The surface this antibody Fv covers on its target, a transposase, is mostly helical. One stretch of helix runs into a proline-containing loop, and a second, distant in sequence, presents small alanines followed by a band of charged side chains.

Target sequence: MQDKASASLRRRRKALLRQLPPLEAVLRGSLIERYKRCGKPGCKCAKGPGHGPKYYLSVSRTGARPQMDYVPQDYQAQVTAYLDNYRRIREILDELCAINRELLHRREAF

Starting heavy (HC) and light (LC) variable domains: VH: EVQLVESGGGLVQPGGSLRLSCAASGYTSSNYYINWVRQAPGKGLEWMGWINTGSGTTIYADSVKGRFTFSLDTSKSTAYLQMNSLRAEDTAVYYCARSLNLYFFDYWGQGTLVTVSS VL: DIQMTQSPSSLSASVGDRVTITCKASQNIFSFLAWYQQKPGKAPKALIYSASTRVSGVPYRFSGSGSGTDFTLTISSLQPEDFATYYCQQSDPYSTTFGQGTKVEIK

Backbone model:
């Protein structure tokens, strides 16, 4: 970052905006794999991993336990795609911030 | 299971028109992207653009802008590619491909051949 | 636009060989690269997305790595069904660019 020309930094900043995914298509969280115990007497799942796997979207909440939303099998691909979009947005925002911090450090116009 | 089936390919003369269909099945969401990708004989893959099945929003590659149009019939879960003013260099196998996030294509149809020749 | 350059354009290998294909982006695409396999007369099939995540049902002998501009697809032990052409791909909402392809042939 420090050894790049300021013009190159501004060109990269502009190019990053084209890489943003559609903001309507985002989810934050993690896919969590779980096995469910059935509770029936004599079922082998009582002594091993439960029946599964089942997937949940775990979303962190400030000051609370994570929210867990069941993800049906036919939703898993799209939930993953929306989580990938969130990660891409975060990476782009981090790089935009890094470029702007370097311009500030140089005392140059944004 | 998600399936995409293209149809409508064939032989057409230069300057002609042709409409391709992409029928989708096996998925209940109405918000995804149908991408059109073509492959000339013996060549690589060329992306042509996409249509969003929820909003109808379209994006076209520069190479086909103005000559090709994407559309939808949501009651039939079918996307269309209208090709006008066809040229010999449009000869290719035409694929439709699904994307959920615009960054990779998880399902592809089998393709339909369009031959533009005198 | 972002250009994707694959290396090599073709290679010959034997069943059981370890095969490595590279793909270089003309600018930073983070980890957002996909790999496809295409057999003659067939549609491409997705193998890897987000640089290293295998698509469901893809054999574990396929792995992807890299970030930024330099990416690699590795087939750890080539099988008879792996002789095909491989493409890398990057996309943004306004453009999709494929590499030119790498043909993997039987030696």
């Amino acid at each position: 970052m420090q050894d790049k020309a300021s013009a190159s930094l501004r060109r990269r900043r502009k190019a990053l905006l084209r890489q943003l995914p559609p903001l309507e298509a985002v989810l934050r969280g993690s896919l969590i794999e779980r096995y469910k115990r059935c509770g029936k007497p004599g079922c082998k799942c009582a002594k091993g991993p439960g029946h599964g796997p089942k997937y949940y979207l775990s979303v962190s909440r400030t000051g609370a336990r994570p929210q867990m939303d069941y993800v049906p099998q036919d939703y898993q691909a799209q939930v993953t795609a929306y989580l990938d979009n969130y990660r891409r947005i975060r990476e782009i925002l981090d790089e935009l911030c890094a470029i702007n911090r370097e311009l500030l450090h140089r005392r140059e116009a944004f | 299971e998600v399936q995409l089936v293209e149809s409508g390919g064939g032989l057409v003369q230069p300057g002609g028109s042709l409409r391709l269909s992409c029928a989708a099945s096996g998925y209940t969401s109405s918000n995804y992207y149908i991408n059109w990708v073509r492959q000339a004989p013996g060549k690589g893959l060329e992306w042509m653009g996409w249509i969003n099945t929820g909003s109808g929003t379209t994006i076209y590659a520069d190479s086909v802008k103005g000559r090709f149009t994407f559309s939808l019939d949501t009651s039939k879960s079918t996307a269309y590619l209208q090709m006008n003013s066809l040229r010999a260099e449009d000869t290719a196998v035409y694929y439709c491909a699904r994307s959920l996030n615009l960054y990779f294509f998880d399902y592809w149809g089998q393709g339909t051949l369009v031959t533009v020749s005198s | 636009d972002i250009q994707m350059t694959q290396s090599p354009s073709s290679l010959s290998a034997s069943v059981g060989d370890r095969v490595t294909i590279t793909c270089k982006a003309s600018q930073n695409i983070f980890s957002f690269l996909a790999w496809y396999q295409q057999k003659p007369g067939k549609a491409p099939k997705a193998l890897i997305y987000s640089a290293s995540t295998r698509v469901s049902g893809v054999p574990y002998r396929f792995s992807g790595s890299g970030s930024g501009t330099d990416f690699t697809l590795t087939i750890s032990s080539l099988q008879p069904e792996d002789f095909a052409t491989y493409y890398c791909q990057q996309s943004d909402p306004y453009s999709t660019t494929f590499g030119q392809g790498t043909k993997v042939e039987i030696k």

Numbering is sequential along each chain, and residues without an HC or LC label are the target's. All structures and binding effects here come from computation, not measurement.

The starting design is our first reference, the best design so far on which each candidate is built. Its HC Leu100 lies against Ala77, Gln78 and Ala81, while LC Phe30 reaches across Leu16, Glu91, Ile92 and Glu95.

The first candidate, HC L100E + LC Y94W, is predicted to bind far worse. It cannot be placed reliably, so we have only the old contacts to reason from. In CDR-H3, glutamate would bring a charge to the alanine patch, and in CDR-L3 a larger ring would have to fit beside Arg18. Either could be responsible.

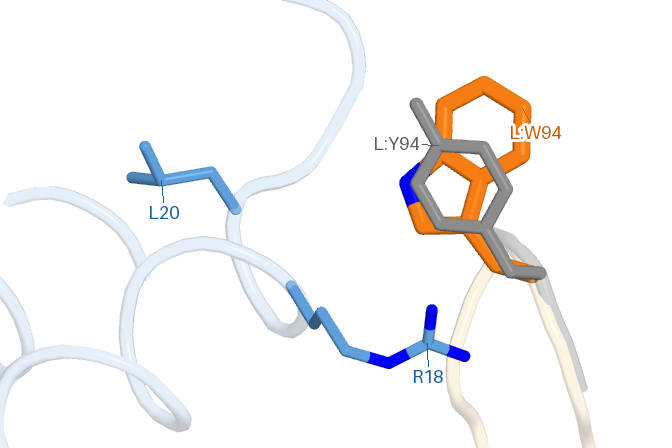
LC Y94W is overlaid on the reference pose near Arg18 and Leu20, with the old side chain gray, the new one orange and target residues blue. Only one of the repeated predictions is pictured each time, with dashes for its possible hydrogen bonds; the discussion ignores those that don't recur across predictions.

With LC F30L + F32L + Y49F, predicted binding is much weaker, and no dependable pose emerges. CDR-L1 gives up two rings, one against Leu16 and Ile92 and the other against Arg88, and leucines may not fill those spaces. The framework residue LC Tyr49 only grazes Thr80 and Asp84, making it a less obvious suspect.

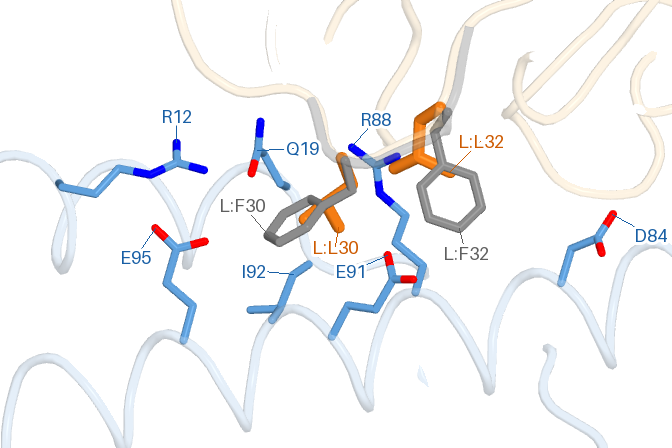
LC F30L + F32L is overlaid on the reference pose near Arg88, Glu91, Ile92 and Glu95.

HC N31F + LC F32W + LC Y94N is predicted to strengthen binding. LC Trp32 keeps the Arg88 contact, extends to Gln19 and Ile92, and hydrogen-bonds to Glu91, as an indole can and a phenyl ring cannot. LC Asn94 trades packing against Arg18 for a hydrogen bond to its backbone. In CDR-H1, HC Phe31 preserves a main-chain bond to Gln78. The tryptophan is a tempting explanation but is not isolated, and all three edits enter the reference.

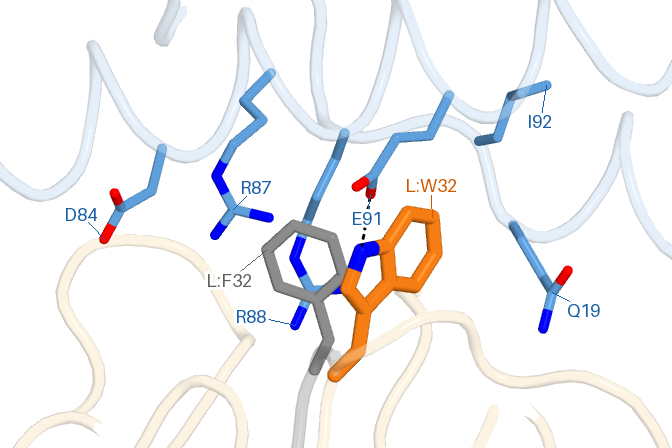
LC F32W is shown with Gln19, Arg88, Glu91 and Ile92.

Predicted affinity is lower for LC S31I + D92V. LC Ile31 merely brushes Arg87, while LC Val92 adds Arg18 to the aspartate's contact with Gln19. The cost may lie nearby: LC Asn28 gains a backbone bond to Gln19, but both it and LC Gln27 lose their bonds to Arg12.

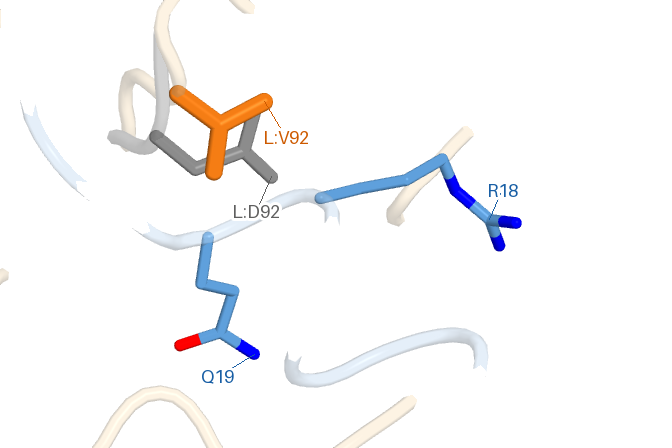
LC D92V is shown beside Arg18 and Gln19.

HC L100K + HC Y103Q + LC N28E has a strongly negative predicted effect, and the Fv sits differently. HC Lys100 leaves Ala77 and bonds to Arg88 through its backbone, while HC Gln103, also in CDR-H3, loses the tyrosine's packing on that arginine. LC Glu28 ends up at Ala5, without the asparagine's bonds to Arg12 and Glu95. Repulsion from Glu95 could contribute.

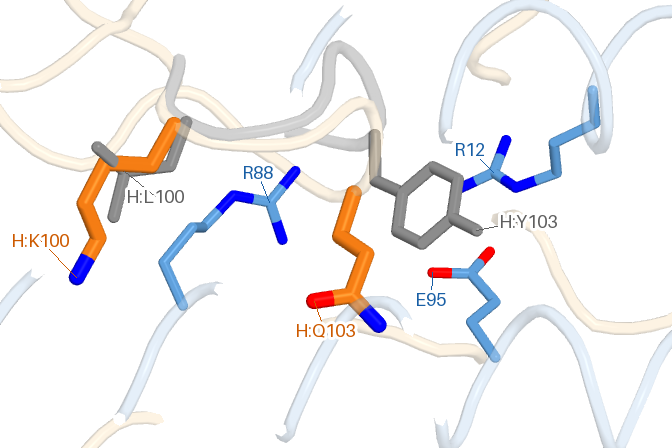
HC Y103Q + L100K is shown with Arg12, Arg88 and Glu95, with the old binder overlaid on the new pose.

HC N101Y + LC F30V is predicted to weaken binding greatly, leaving the pose uncertain. HC Asn101 rests against Ala81, where tyrosine may be too bulky, and valine probably cannot span Leu16, Glu91 and Glu95 as LC Phe30 does.

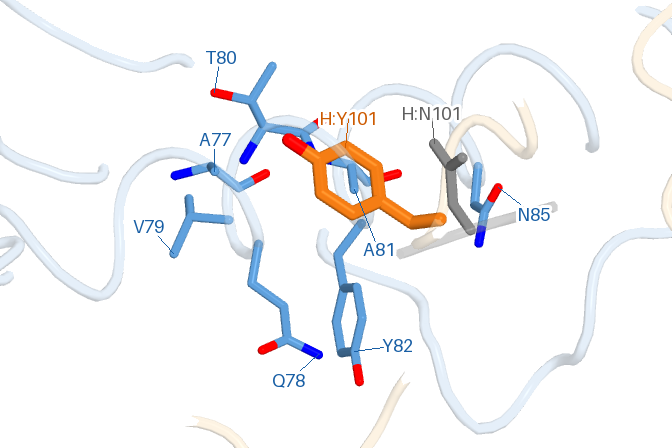
HC N101Y is overlaid on the reference pose near Thr80, Ala81 and Asn85.

For HC L100Y + LC S91D + LC D92L, predicted affinity is far lower, with no trustworthy arrangement to inspect. Tyrosine might crowd the Ala77 site. In CDR-L3, a charge replaces LC Ser91, which has no stable partner, and another disappears beside Gln19. These effects cannot be separated.

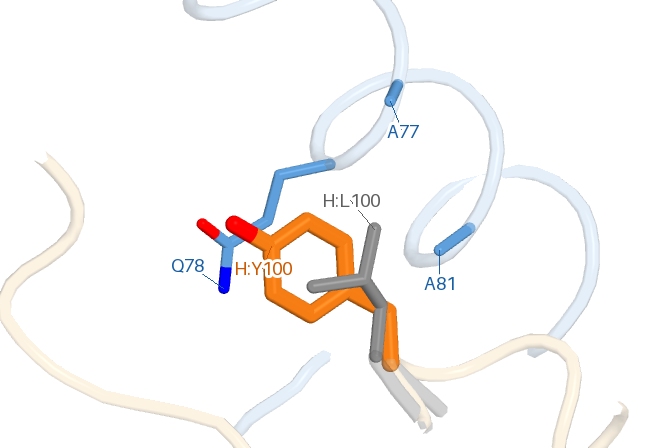
HC L100Y is overlaid on the reference pose at Ala77, Gln78 and Ala81.

The candidate HC S30D + LC F30M + LC Y49I is predicted to bind much worse, and its placement is unresolved. HC Ser30 and LC Tyr49 only skim the target, so the main contact at stake belongs to LC Phe30. Methionine is hydrophobic, but its flexible chain may be a poor substitute for a flat ring.

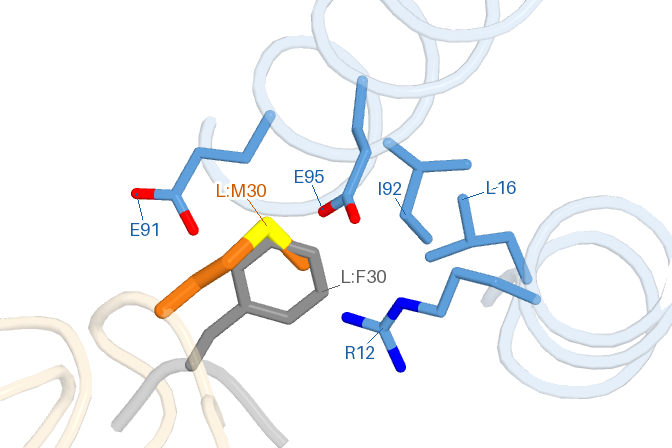
LC F30M is shown with Leu16, Glu91, Ile92 and Glu95.

With LC F30Y + P93Y, predicted binding is much stronger. Where the CDR-L3 proline touches Gln19 and Leu20, LC Tyr93 lies against Pro21, Pro22 and Asn85 and hydrogen-bonds to Asn85. Aromatic rings pack well against prolines, which may make this loop a good match. LC Tyr30 gives up Leu16 but bonds to Glu95, as LC Asn28 loses its own bond there. In CDR-H1, HC Tyr27 gains Asp74, and HC Ser30 engages Gln78 and Tyr82. The pair becomes part of the reference.

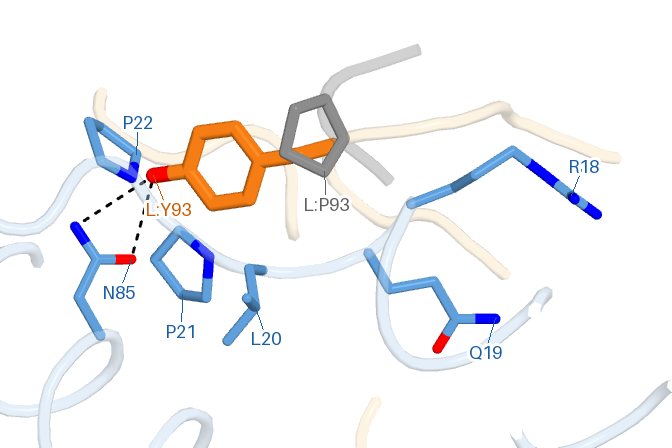
LC P93Y is shown with Leu20, Pro21, Pro22 and Asn85.

LC S31Q + Y49K leaves predicted binding essentially unchanged. LC Gln31 exchanges the serine's hydrogen bond to Arg87 for packing there and a bond to Glu91, plausibly an even trade. LC Lys49 remains at the fringe near Thr80. Neither edit is kept.

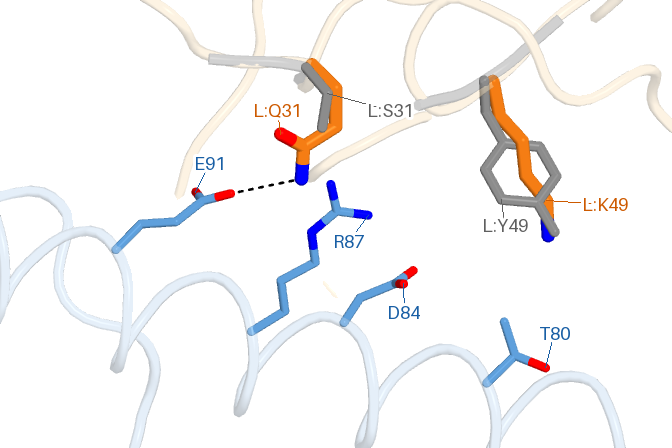
LC S31Q + Y49K is shown with Thr80, Asp84, Arg87 and Glu91.

The predicted effect of HC Y33F + LC Y30S is large and negative. LC Ser30 can bond to Glu91 but loses the ring's packing along Glu91 and Glu95, suggesting that a hydrogen bond alone is not enough here. HC Phe33 loses a faint contact with Pro22, and its CDR-H1 neighbors no longer pack against Asp74, Tyr75 and Gln78.

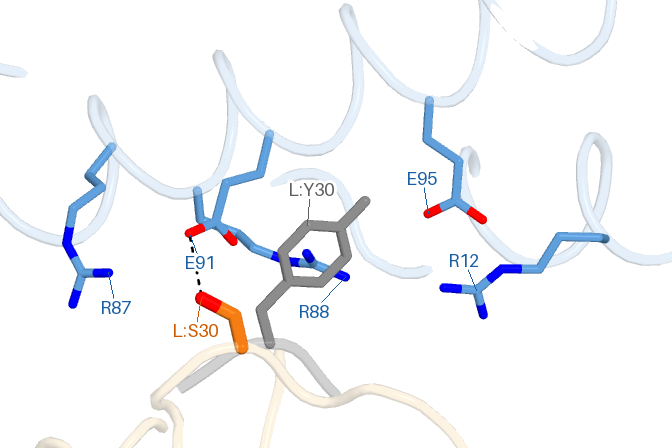
LC Y30S is shown with Arg12, Glu91 and Glu95.

HC S30R + LC Y30F + LC S50Y is predicted to bind far worse. The light chain looks comfortable: LC Phe30 reaches Leu16 and Ile92, and LC Tyr50 in CDR-L2 lies along Arg87 and bonds to Glu91. HC Arg30, however, loses the serine's hold on Gln78 and Tyr82, and other heavy-chain contacts with Tyr75, Gln78 and Ala81 also go. That points tentatively to the arginine.

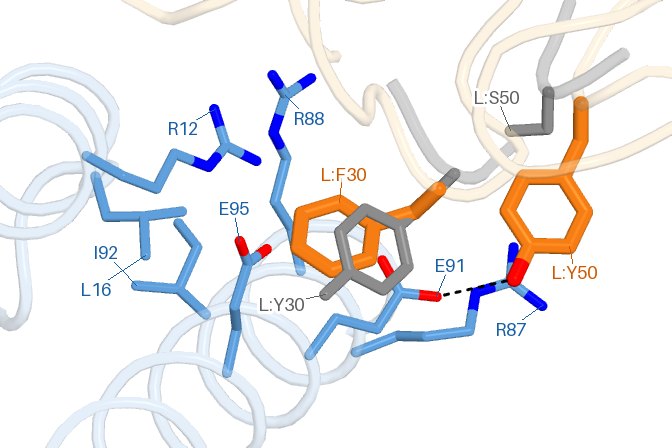
LC Y30F + S50Y is shown with Leu16, Arg87, Glu91 and Ile92.

For HC S30N + LC D92R, predicted binding is much weaker, with no settled pose. Asparagine may not reproduce the bond from HC Ser30 to Tyr82. The other edit reverses a charge beside Gln19, on a part of the target already rich in arginine.

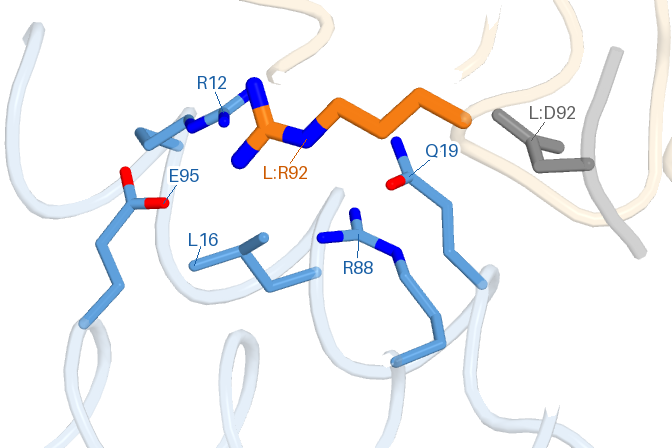
LC D92R is overlaid on the reference pose near Arg12, Gln19 and Arg88.

HC Y27R + HC L100D + LC S31Q gives far lower predicted affinity and no reliable complex. Since the glutamine is tolerated in an earlier candidate, suspicion falls on removing the ring at Asp74 or on putting a carboxylate where leucine covers Ala77 and Gln78.

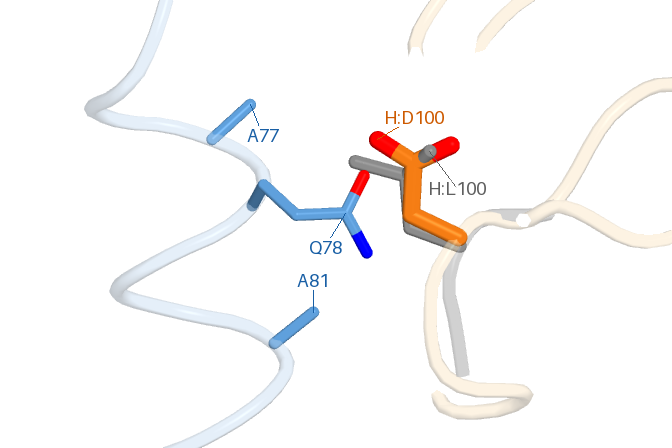
HC L100D is overlaid on the reference pose at Ala77, Gln78 and Ala81.

HC Y27D + Y103R is predicted to weaken binding sharply. HC Arg103 replaces packing against Asp84 and Arg88 with a salt bridge to Asp84, but it also comes close to the like-charged Arg87. HC Asp27 loses Asp74, perhaps through repulsion, and the pose shifts, costing contacts with Tyr75, Ala77 and Gln78. On a surface of mixed charge, a salt bridge can come with an unwelcome neighbor.

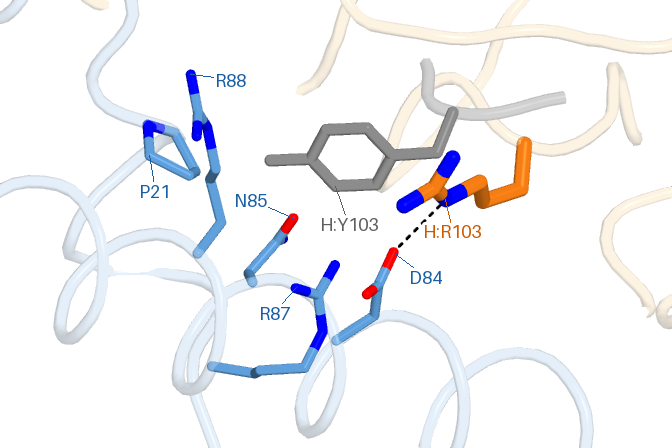
HC Y103R is shown with Asp84, Arg87 and Arg88.

With HC Y103S + LC Y30F + LC S50Y, predicted affinity is higher. LC Phe30 regains Leu16 and Ile92, and LC Asn28 takes back the bond to Glu95. LC Tyr50 turns a glancing contact with Arg87 into real packing and bonds to Glu91, though LC Ser31 loses its bond to Arg87. HC Ser103 hardly reaches Asp84 or Arg88, but the backbones of HC Leu102 and LC Ser91 now both bond to Arg88, perhaps helped by the vacated space.

The same light-chain pair fares far worse alongside HC S30R, so the difference lies in the heavy chain, whether from keeping HC Ser30, introducing HC Ser103 or both. This candidate becomes the reference.

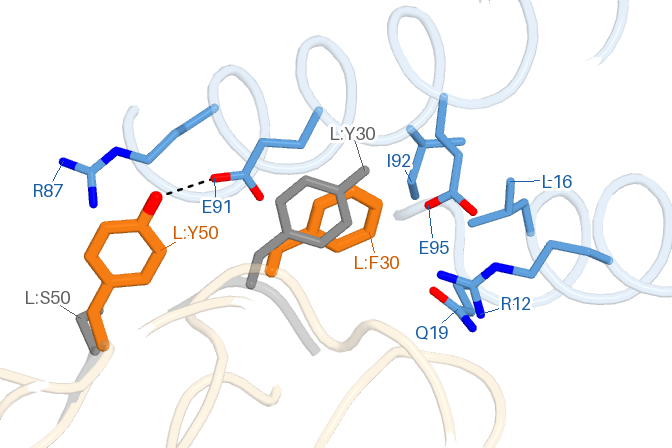
LC Y30F + S50Y is shown with Leu16, Arg87, Glu91, Ile92 and Glu95.

HC N101D + LC F30R + LC S91A is predicted to bind much worse and cannot be positioned with confidence. HC Asn101 bonds to Asp84 and the Ala81 backbone, whereas aspartate lacks the amide donor and would face another acid. Arginine would bring charge to Leu16 and Ile92. LC Ser91 uses its backbone, which alanine retains, so that contact explains little.

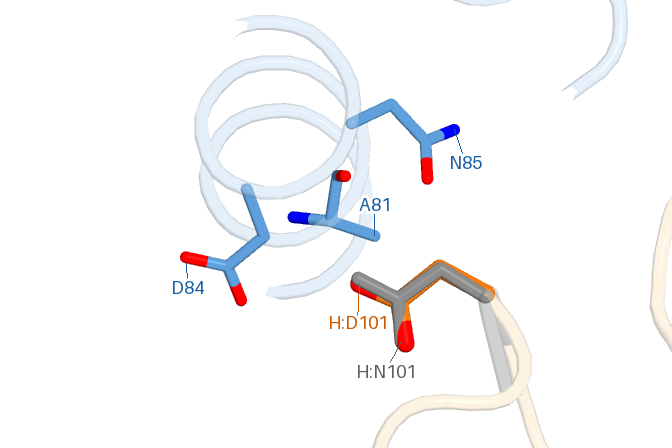
HC N101D is overlaid on the reference pose near Ala81, Asp84 and Asn85.

The best design overall carries HC N31F + Y103S and LC F32W + S50Y + P93Y + Y94N, with LC position 30 back at phenylalanine. Its interface is modelled confidently, and it is predicted to bind far better than the start.

Final sequence: VH: EVQLVESGGGLVQPGGSLRLSCAASGYTSSFYYINWVRQAPGKGLEWMGWINTGSGTTIYADSVKGRFTFSLDTSKSTAYLQMNSLRAEDTAVYYCARSLNLSFFDYWGQGTLVTVSS VL: DIQMTQSPSSLSASVGDRVTITCKASQNIFSWLAWYQQKPGKAPKALIYYASTRVSGVPYRFSGSGSGTDFTLTISSLQPEDFATYYCQQSDYNSTTFGQGTKVEIK

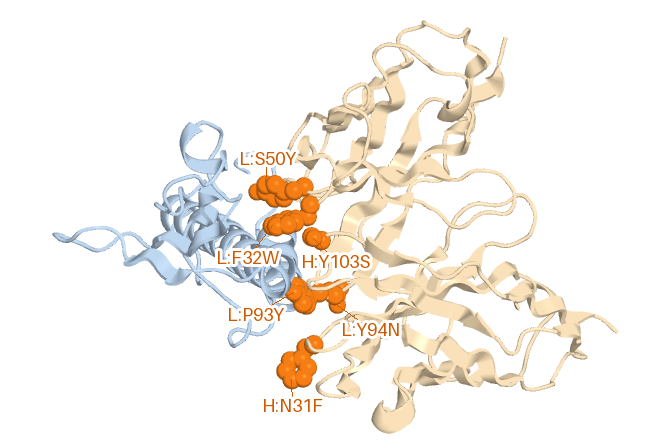
The final complex shows the target in pale blue and the binder in pale orange, with side chains that differ from the start as orange spheres.

Against this target, the predictions favor a light chain that offers aromatic rings. LC position 30 suits phenylalanine against Leu16 and Ile92, or tyrosine bonded to Glu95. LC Trp32 and LC Tyr50 lie along the arginines of the charged band and bond to Glu91, while LC Tyr93 links the proline loop to Asn85. LC Asn28 adds bonds to Arg12 and Glu95.

On the heavy chain they favor modest, uncharged side chains: HC Ser30 at Gln78, HC Leu100 on the alanine patch, HC Asn101 at Ala81 and Asp84, and possibly a small residue at HC position 103 near Arg88. They argue against losing the ring at LC position 30, adding charge or bulk at HC positions 100 and 101, enlarging HC Ser30, replacing LC Asp92, or placing like charges together. Because every candidate combines edits, each of these preferences remains an inference.